The surface that the binder covered on the CheW-like domain-containing protein from Treponema was made of strands, a short helical stretch and neighbouring loops. It offered valines and phenylalanines to lie against, charged side chains among them, and exposed backbone groups available for hydrogen bonding.

The target sequence, possibly one domain of the protein, was: MLENKQTQDSYFSFKLSSVMFSLPVKYVREVFEFEKITPIPNSLAYLKGVMNVRGNVVSIADFRMLFGFECSDDLKGTQIIIMEIPRAGGEKPFPLGIIADSVDVVSPLNLISAESKAYGITEDKAKFVSAVARRDDEFILVLNPEKILEFIESDVSRAVDLLALGRQI

The starting design, a 75-residue minibinder, was: MSEELERFLERLLERVPDEELRRRVRRFAERNPDILRRFREYYPEEGEDDPFYSKKSRRRTLEIHLHRLIDAAEQ

Predicted complex (target, then binder):
């Protein structure tokens, strides 16, 4: 269907550690500066905790840990990107927050034919990158949030549900 | 487009530093005044505080929403 010469989807770009990533902007709900998060006991390392976002409990994931990048334990100065990720079957989109070291611009991207492994993504994580893009002198890895959610959804949903039940409020 | 809506558009564009996005938003608004009117109903004017955001974060979220709005309408 698509020749891909005319597609003008906008992408939201950001850094995880020293690597530039992006998301189709349609997945991004809002961005704000890091605030304290509530940790979840015995959660996976990449599940940093939850936040109350406008009355909703949203799990916060650290994709730097998911991809095996070096990252500081100190989250001060980072930003939170809230996504809404579609699910199969017409269910309500899944809310997920992620930590970014910095955020950049929203722009179209020139997607190129390239392998994400050349940019530090291990083969078992390549499915989470849907494309590689080039902008000026840098390469940008385009995330596939739906594939990431397929991989982590049960863990993230459980963490959010347990916190909501444990808090009683 | 009404004078009230034009003033909203101009105030909105003051919060958008990217010249290309400003041009796209203006063109979009001229072609779709009803959509701009509904967007105004969602988005407070710049002086309204959201306890969840800094001013920088509000601008970035606004830019994201404007891109989403325009992309959806232009597909």
């Amino acid at each position: 269907m698509l020749e891909n010469k005319q597609t003008q989807d906008s992408y939201f770009s950001f850094k995880l550690s020293s690597v530039m990533f992006s998301l189709p902007v349609k997945y991004v709900r809002e961005v704000f500066e890091f605030e304290k998060i509530t940790p979840i006991p015995n959660s996976l390392a990449y599940l940093k905790g939850v936040m109350n976002v406008r009355g909703n409990v949203v799990s916060i994931a650290d994709f730097r840990m998911l991809f095996g990048f070096e990252c500081s334990d100190d989250l001060k100065g980072t930003q939170i990107i809230i996504m809404e990720i579609p699910r199969a079957g017409g269910e309500k989109p899944f809310p997920l927050g992620i930590i970014a070291d910095s955020v950049d611009v929203v722009s179209p991207l020139n997607l190129i034919s390239a392998e994400s492994k050349a940019y530090g993504i291990t083969e078992d994580k390549a499915k989470f990158v849907s494309a590689v893009a080039r902008r000026d002198d840098e390469f940008i890895l385009v995330l596939n949030p739906e594939k990431i959610l397929e991989f982590i959804e049960s863990d993230v949903s459980r963490a959010v549900d347990l916190l909501a039940l444990g808090r009683q409020i | 487009m009404s004078e009230e809506l034009e003033r909203f558009l101009e105030r909105l564009l003051e919060r958008v530093p990217d010249e290309e996005l400003r041009r796209r938003v203006r063109r979009f608004a001229e072609r779709n005044p009803d959509i701009l009117r509904r967007f105004r109903e969602y988005y407070p004017e710049e002086g309204e505080d959201d306890p969840f955001y800094s001013k920088k974060s509000r601008r970035r979220t606004l830019e994201i929403h404007l891109h989403r709005l325009i992309d959806a309408a232009e597909q």

All structures and outcomes described here were computed from models of the interface, and none was measured.

The binder's fourth helix supplied most of the contacts, helped by the loop before it. Each step made one or more substitutions in the template, meaning the best binder so far, which at the outset was the starting design.

The first step, T61S, was predicted to be damaging. In the fourth helix, T61 had rested against target E30 and hydrogen-bonded to the backbone of target V31. Serine kept the hydroxyl, yet the binder could no longer be placed reliably, suggesting that the smaller side chain filled the site poorly.

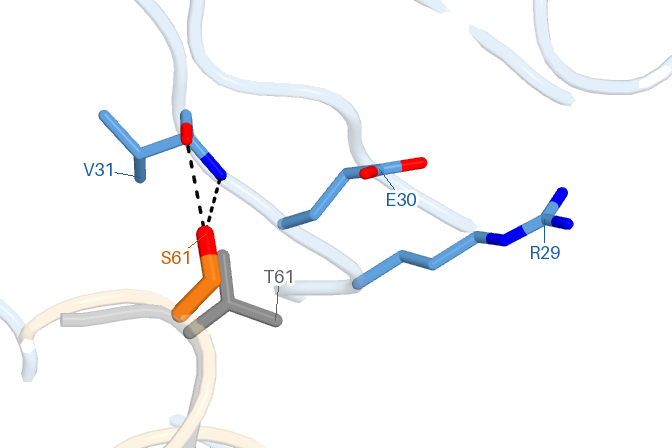
T61S beside target R29, E30 and V31, with the old side chain in gray, the new one in orange and target residues in blue. Throughout, dashed lines are the polar contacts of just the one model drawn; the discussion ignores those that don't recur across predictions.

S57R+R68M was predicted to be severely damaging. Binder S57 had touched target F32, while R68, farther along the helix, had lain over target V25 and K26 and bonded to the V28 backbone. Methionine could not supply that hydrogen bond, but either substitution might have explained the lack of a convincing complex.

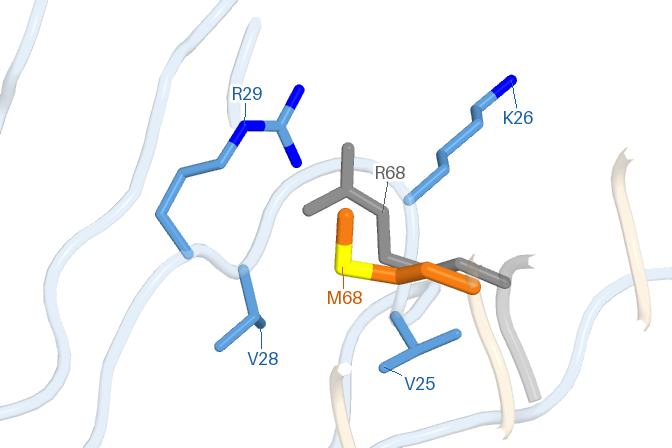
R68M beside target V25, K26, V28 and R29.

For S57P, the prediction was damaging. Replacing the serine next to target F32 left the binder's position uncertain. Proline lacks an amide hydrogen and restricts the backbone, so it may have disturbed the early part of the helix.

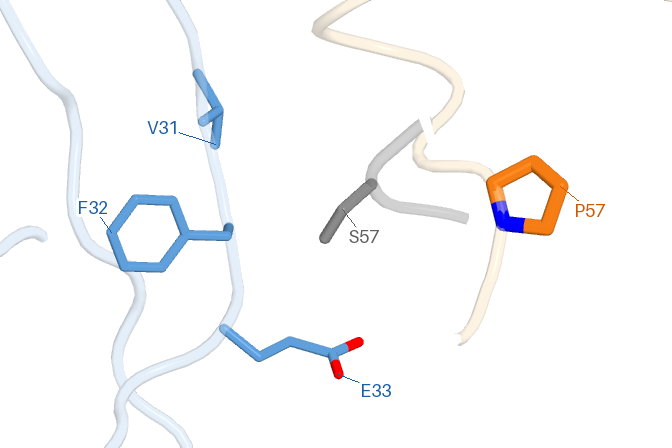
S57P, overlaid on the template's pose, near target V31, F32 and E33.

Y53F was also predicted to be damaging. This loop tyrosine had nestled among target E30, F32 and R54, hydrogen-bonding to E30 and R54. With the ring intact but its hydroxyl gone, no dependable pose emerged, which implied that the polar bonds helped anchor the loop.

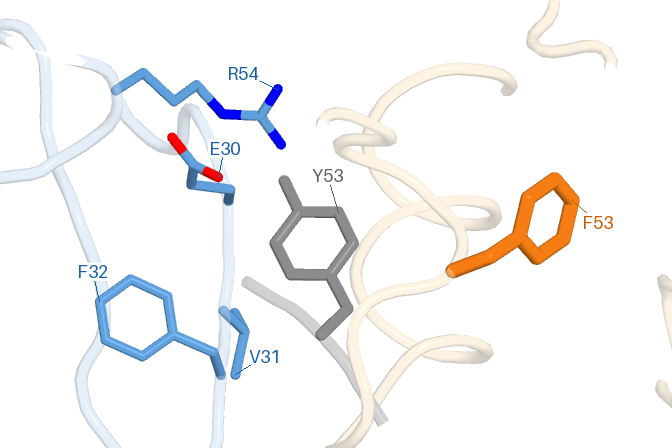
Y53F, overlaid on the template's pose, with target E30, F32 and R54.

T61N was predicted to be strongly advantageous and became the template. Like threonine, asparagine met target E30 and bonded to the V31 backbone, and binder R68 now also pressed against target V28. The amide may have reached the strand with better geometry, although such similar contacts did not fully explain so large a gain.

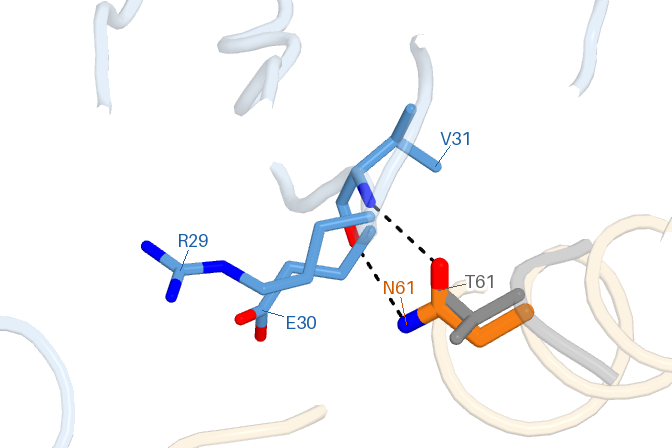
T61N beside target R29, E30 and V31.

On this template, K56A+N61D was computed to be very damaging. Binder K56 had only grazed target E33, whereas N61 had bonded to the target backbone. Aspartate removed the amide donor and put a negative charge beside target E30, a plausible reason why the complex became uncertain, though the substitutions were not separated.

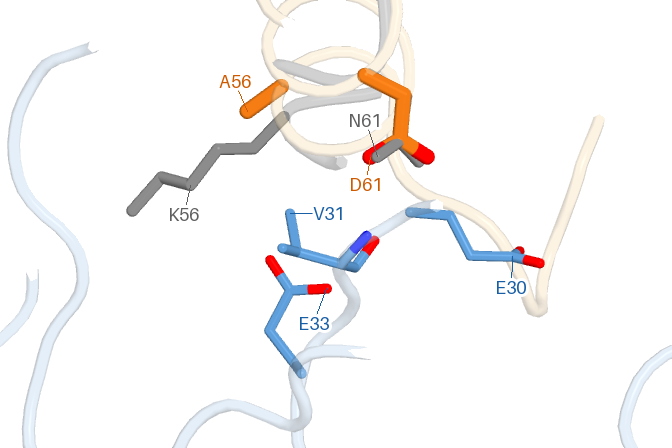
K56A+N61D, overlaid on the template's pose, near target E30, V31 and E33.

K55A was predicted to be tolerated, making essentially no difference, and was not carried forward. Neither lysine nor alanine at this position early in the fourth helix made lasting contact with the target.

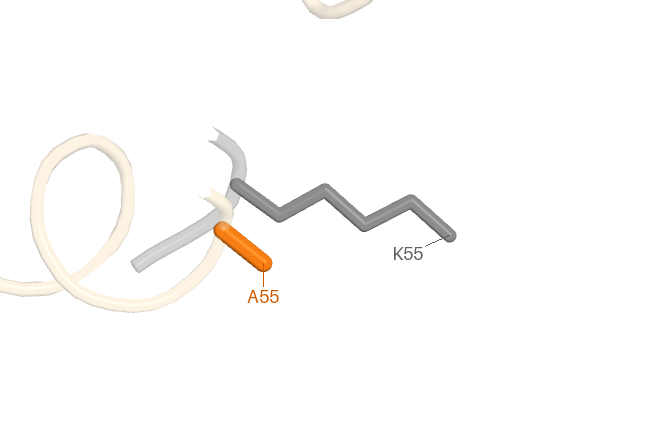
K55A, with no target residue near enough to be drawn.

The loop substitutions F52G+S54T came out as damaging in the prediction. Binder F52 had leaned on target F32, and glycine instead formed backbone hydrogen bonds with target E33 and E35. Binder D50 also gained a salt bridge to target R54. These additions apparently did not repay the losses: the aromatic contact, the hydrogen bonds from binder S54 and S57 to target E33, and the packing of R68 against target V28.

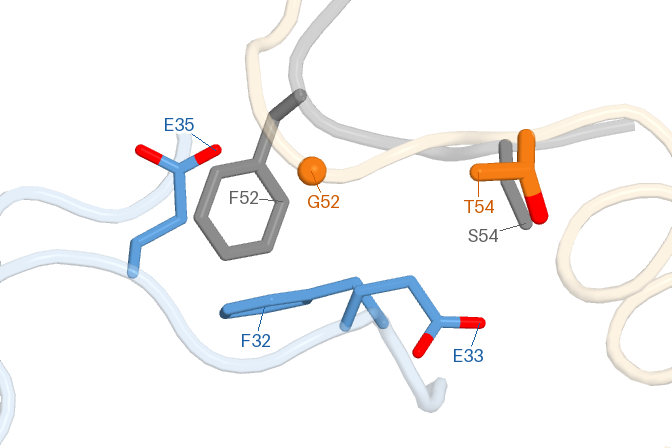
F52G+S54T near target F32, E33 and E35, with the template overlaid on the new pose.

P44R+F52G was likewise predicted to be damaging. Binder loop position 44 had no persistent target contact before or after, and G52 merely brushed target F32, E33 and E35. Farther away, binder R68 lost its packing against target K26 and V28.

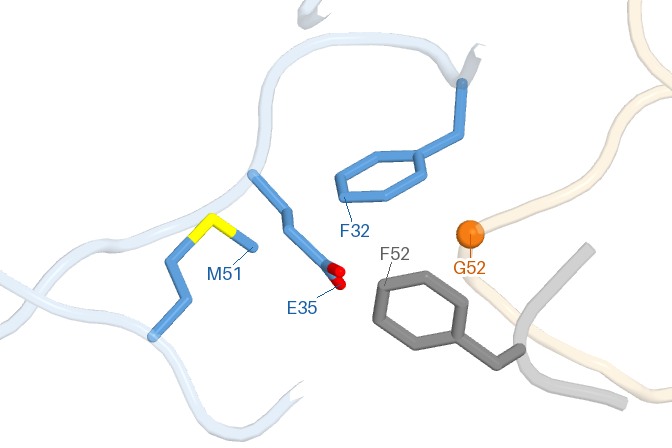
F52G from the P44R+F52G pair, with target F32, E35 and M51.

Alone, F52G still had a damaging predicted effect. Contact with target F32 gave way to a faint touch on E35. This step isolated the value of the phenylalanine, which probably lay in covering target surface and keeping the loop less flexible than glycine did.

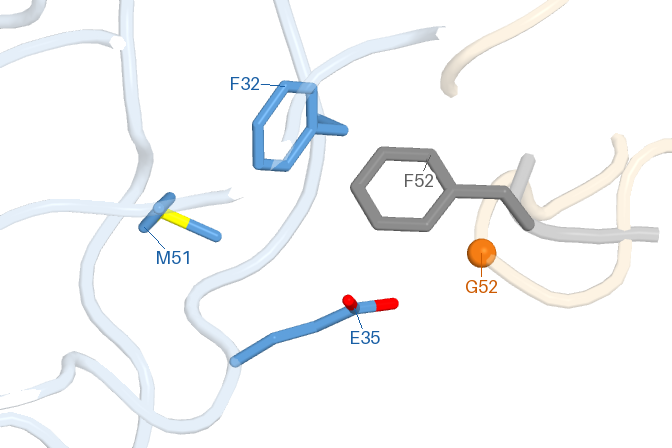
F52G alone, with target F32, E35 and M51.

The model rated R68I as damaging. Isoleucine still lay against target V25 and K26 but lost both the packing and the backbone hydrogen bond at V28, and binder H67 lost its bond to target S10. A nonpolar side chain thus seemed to replace arginine's stem but not its hydrogen-bonding tip.

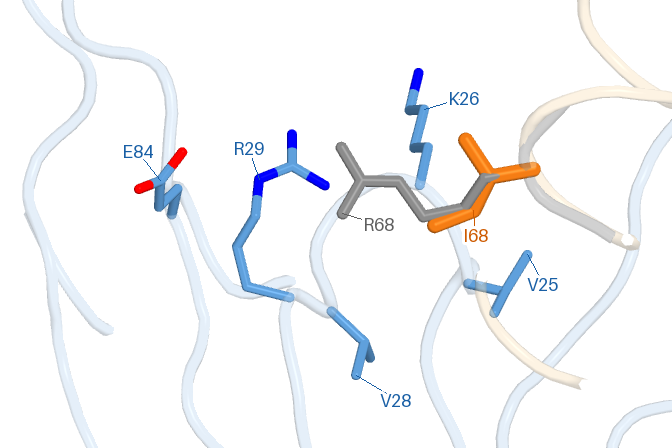
R68I with target V25, K26, V28, R29 and E84.

I64E+R68M was predicted to be highly damaging. Binder I64 had sat in a hydrophobic patch formed by target F12, V25, V28 and V31. Burying a carboxylate there would be costly, and removing R68 also withdrew a backbone bond, so both may have contributed to the absence of a credible pose.

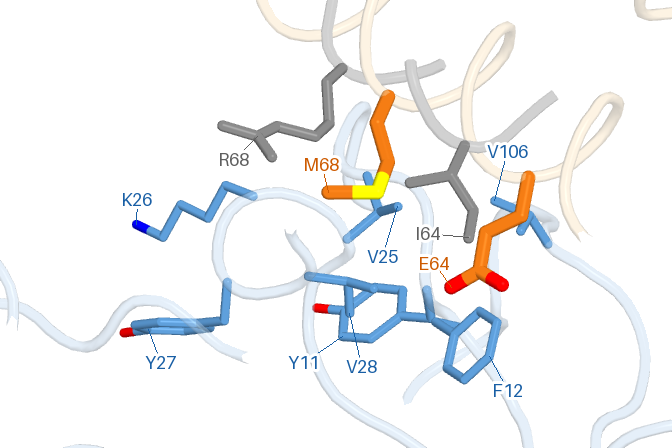
I64E+R68M, overlaid on the template's pose, near target F12, V25, K26 and V28.

I64M, too, was severely damaging by prediction. Methionine preserved the nonpolar character, but the binder found no well-defined position. The patch appeared to require shape as well, suiting compact, branched isoleucine over a longer, flexible chain.

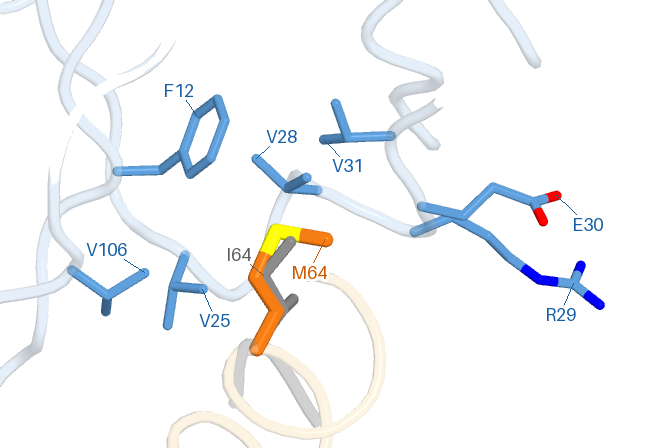
I64M among target F12, V25, V28, V31 and V106.

For D50W+R68V, the computed outcome was very damaging. Binder D50, in the loop, had only skimmed target R54, while valine had neither the reach of R68 nor its means of bonding to target V28. With no trustworthy complex to inspect, that loss could not be distinguished from the effect of the bulky tryptophan.

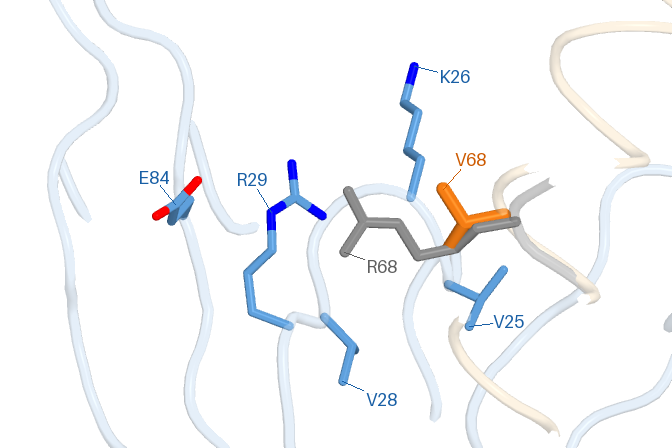
R68V with target V25, K26, V28, R29 and E84.

R60F+I64R was predicted to be heavily damaging. In the template, R60 had lain against target V31 and bonded to the backbone of target D104. Phenylalanine could not make that bond, and arginine at 64 brought bulk and charge to the hydrophobic patch. Either could have accounted for the unresolved placement.

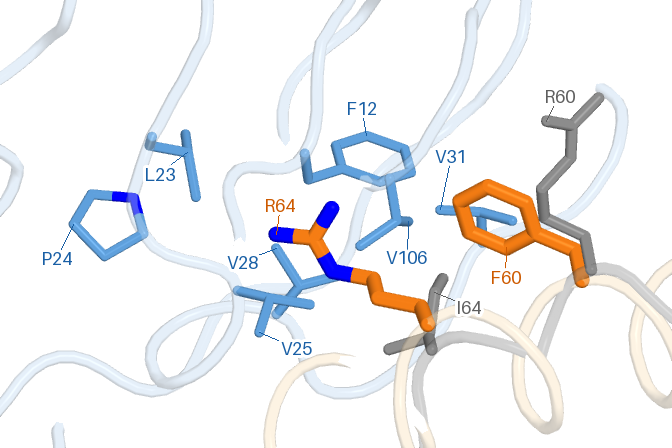
R60F+I64R, overlaid on the template's pose, near target F12, V25, V28 and V31.

Near the end of the helix, D71T was predicted to be strongly damaging. Aspartate had hydrogen-bonded to the backbone and side chain of target S10, whereas threonine scarcely reached target D9, S10 and V25. Those bonds apparently mattered more than relief from the like charge of D9, or new contacts from binder H67 to target V25 and from R68, by a salt bridge, to target E84.

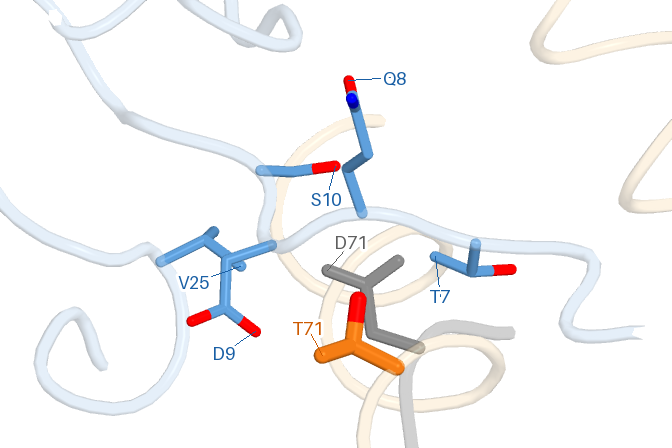
D71T beside target Q8, D9, S10 and V25.

N61K proved very damaging in the model. Lysine formed a salt bridge with target E30, but approached the positive target R54 and gave up the bond to the V31 backbone. Although binder S57 picked up a bond to that backbone, H65 and R68 lost theirs to target R29 and V28, and I64 lost contact with target V31. The long side chain seemed to win a charge pair at the expense of the helix's fit.

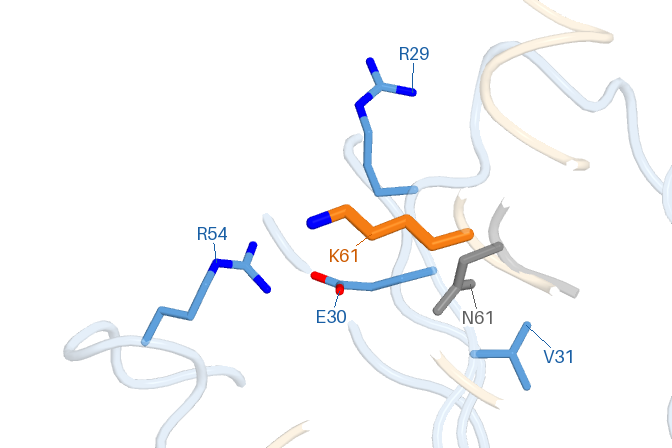
N61K with target R29, E30, V31 and R54.

R24N+E74L was predicted to be advantageous and was kept. R24, in the binder's second helix, had only just reached target S10, and neither N24 nor L74, at the end of the fourth helix, held a steady target contact. Elsewhere, binder Y42 in the third helix settled against target R29 and E30 and bonded through its backbone to target R54. Binder Y53 lost its packing against target E30 and F32, and R60 its bond to target D104. The benefit was presumably indirect and could not be assigned to either substitution.

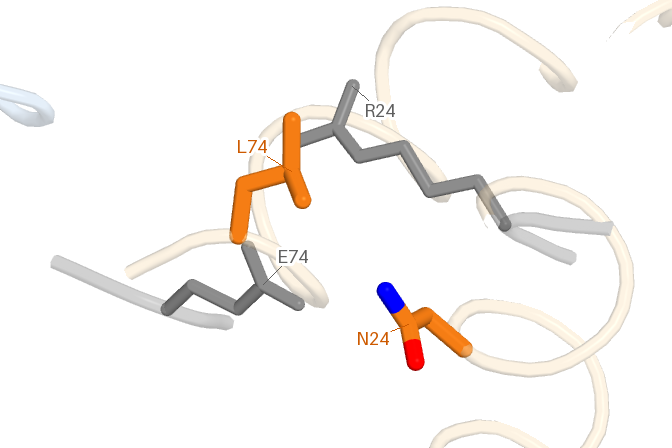
R24N+E74L, with the template overlaid on the new pose and no target residue near enough to be drawn.

The best design overall therefore carried R24N+T61N+E74L. It was predicted to be far better than the start, with a confidently modelled interface, and its sequence was: MSEELERFLERLLERVPDEELRRNVRRFAERNPDILRRFREYYPEEGEDDPFYSKKSRRRNLEIHLHRLIDAALQ

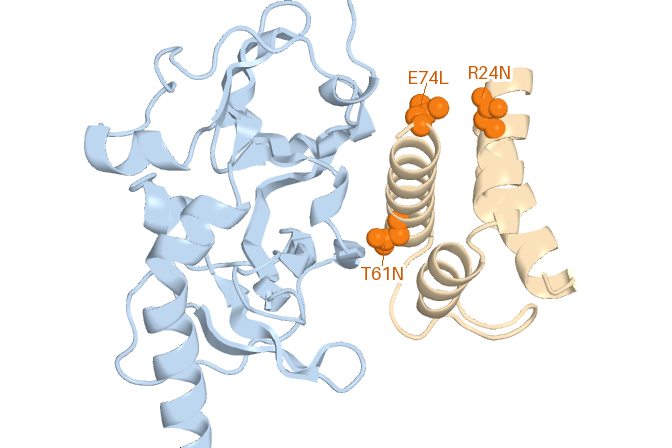
The final complex, with the target in pale blue, the binder in pale orange and the side chains changed from the start as orange spheres.

For this target, the predictions favored a helix that hydrogen-bonded to exposed backbone around a closely fitted hydrophobic contact. On the binder, that meant a neutral amide at 61 for target V31, isoleucine at 64 for the patch around target F12, arginine at 68 for target V28, and aspartate at 71 for target S10. The preceding loop did best with an aromatic ring at 52 and the tyrosine hydroxyl at 53. Binder H65 and H67 also supplied hydrogen bonds but were never varied. The predictions argued against reshaping position 64, shortening 68, putting proline at 57 or glycine at 52, and trading hydrogen bonds to the target backbone for salt bridges. Charge at 64 and an acid at 61 also looked unfavorable, though each was tried only alongside another substitution.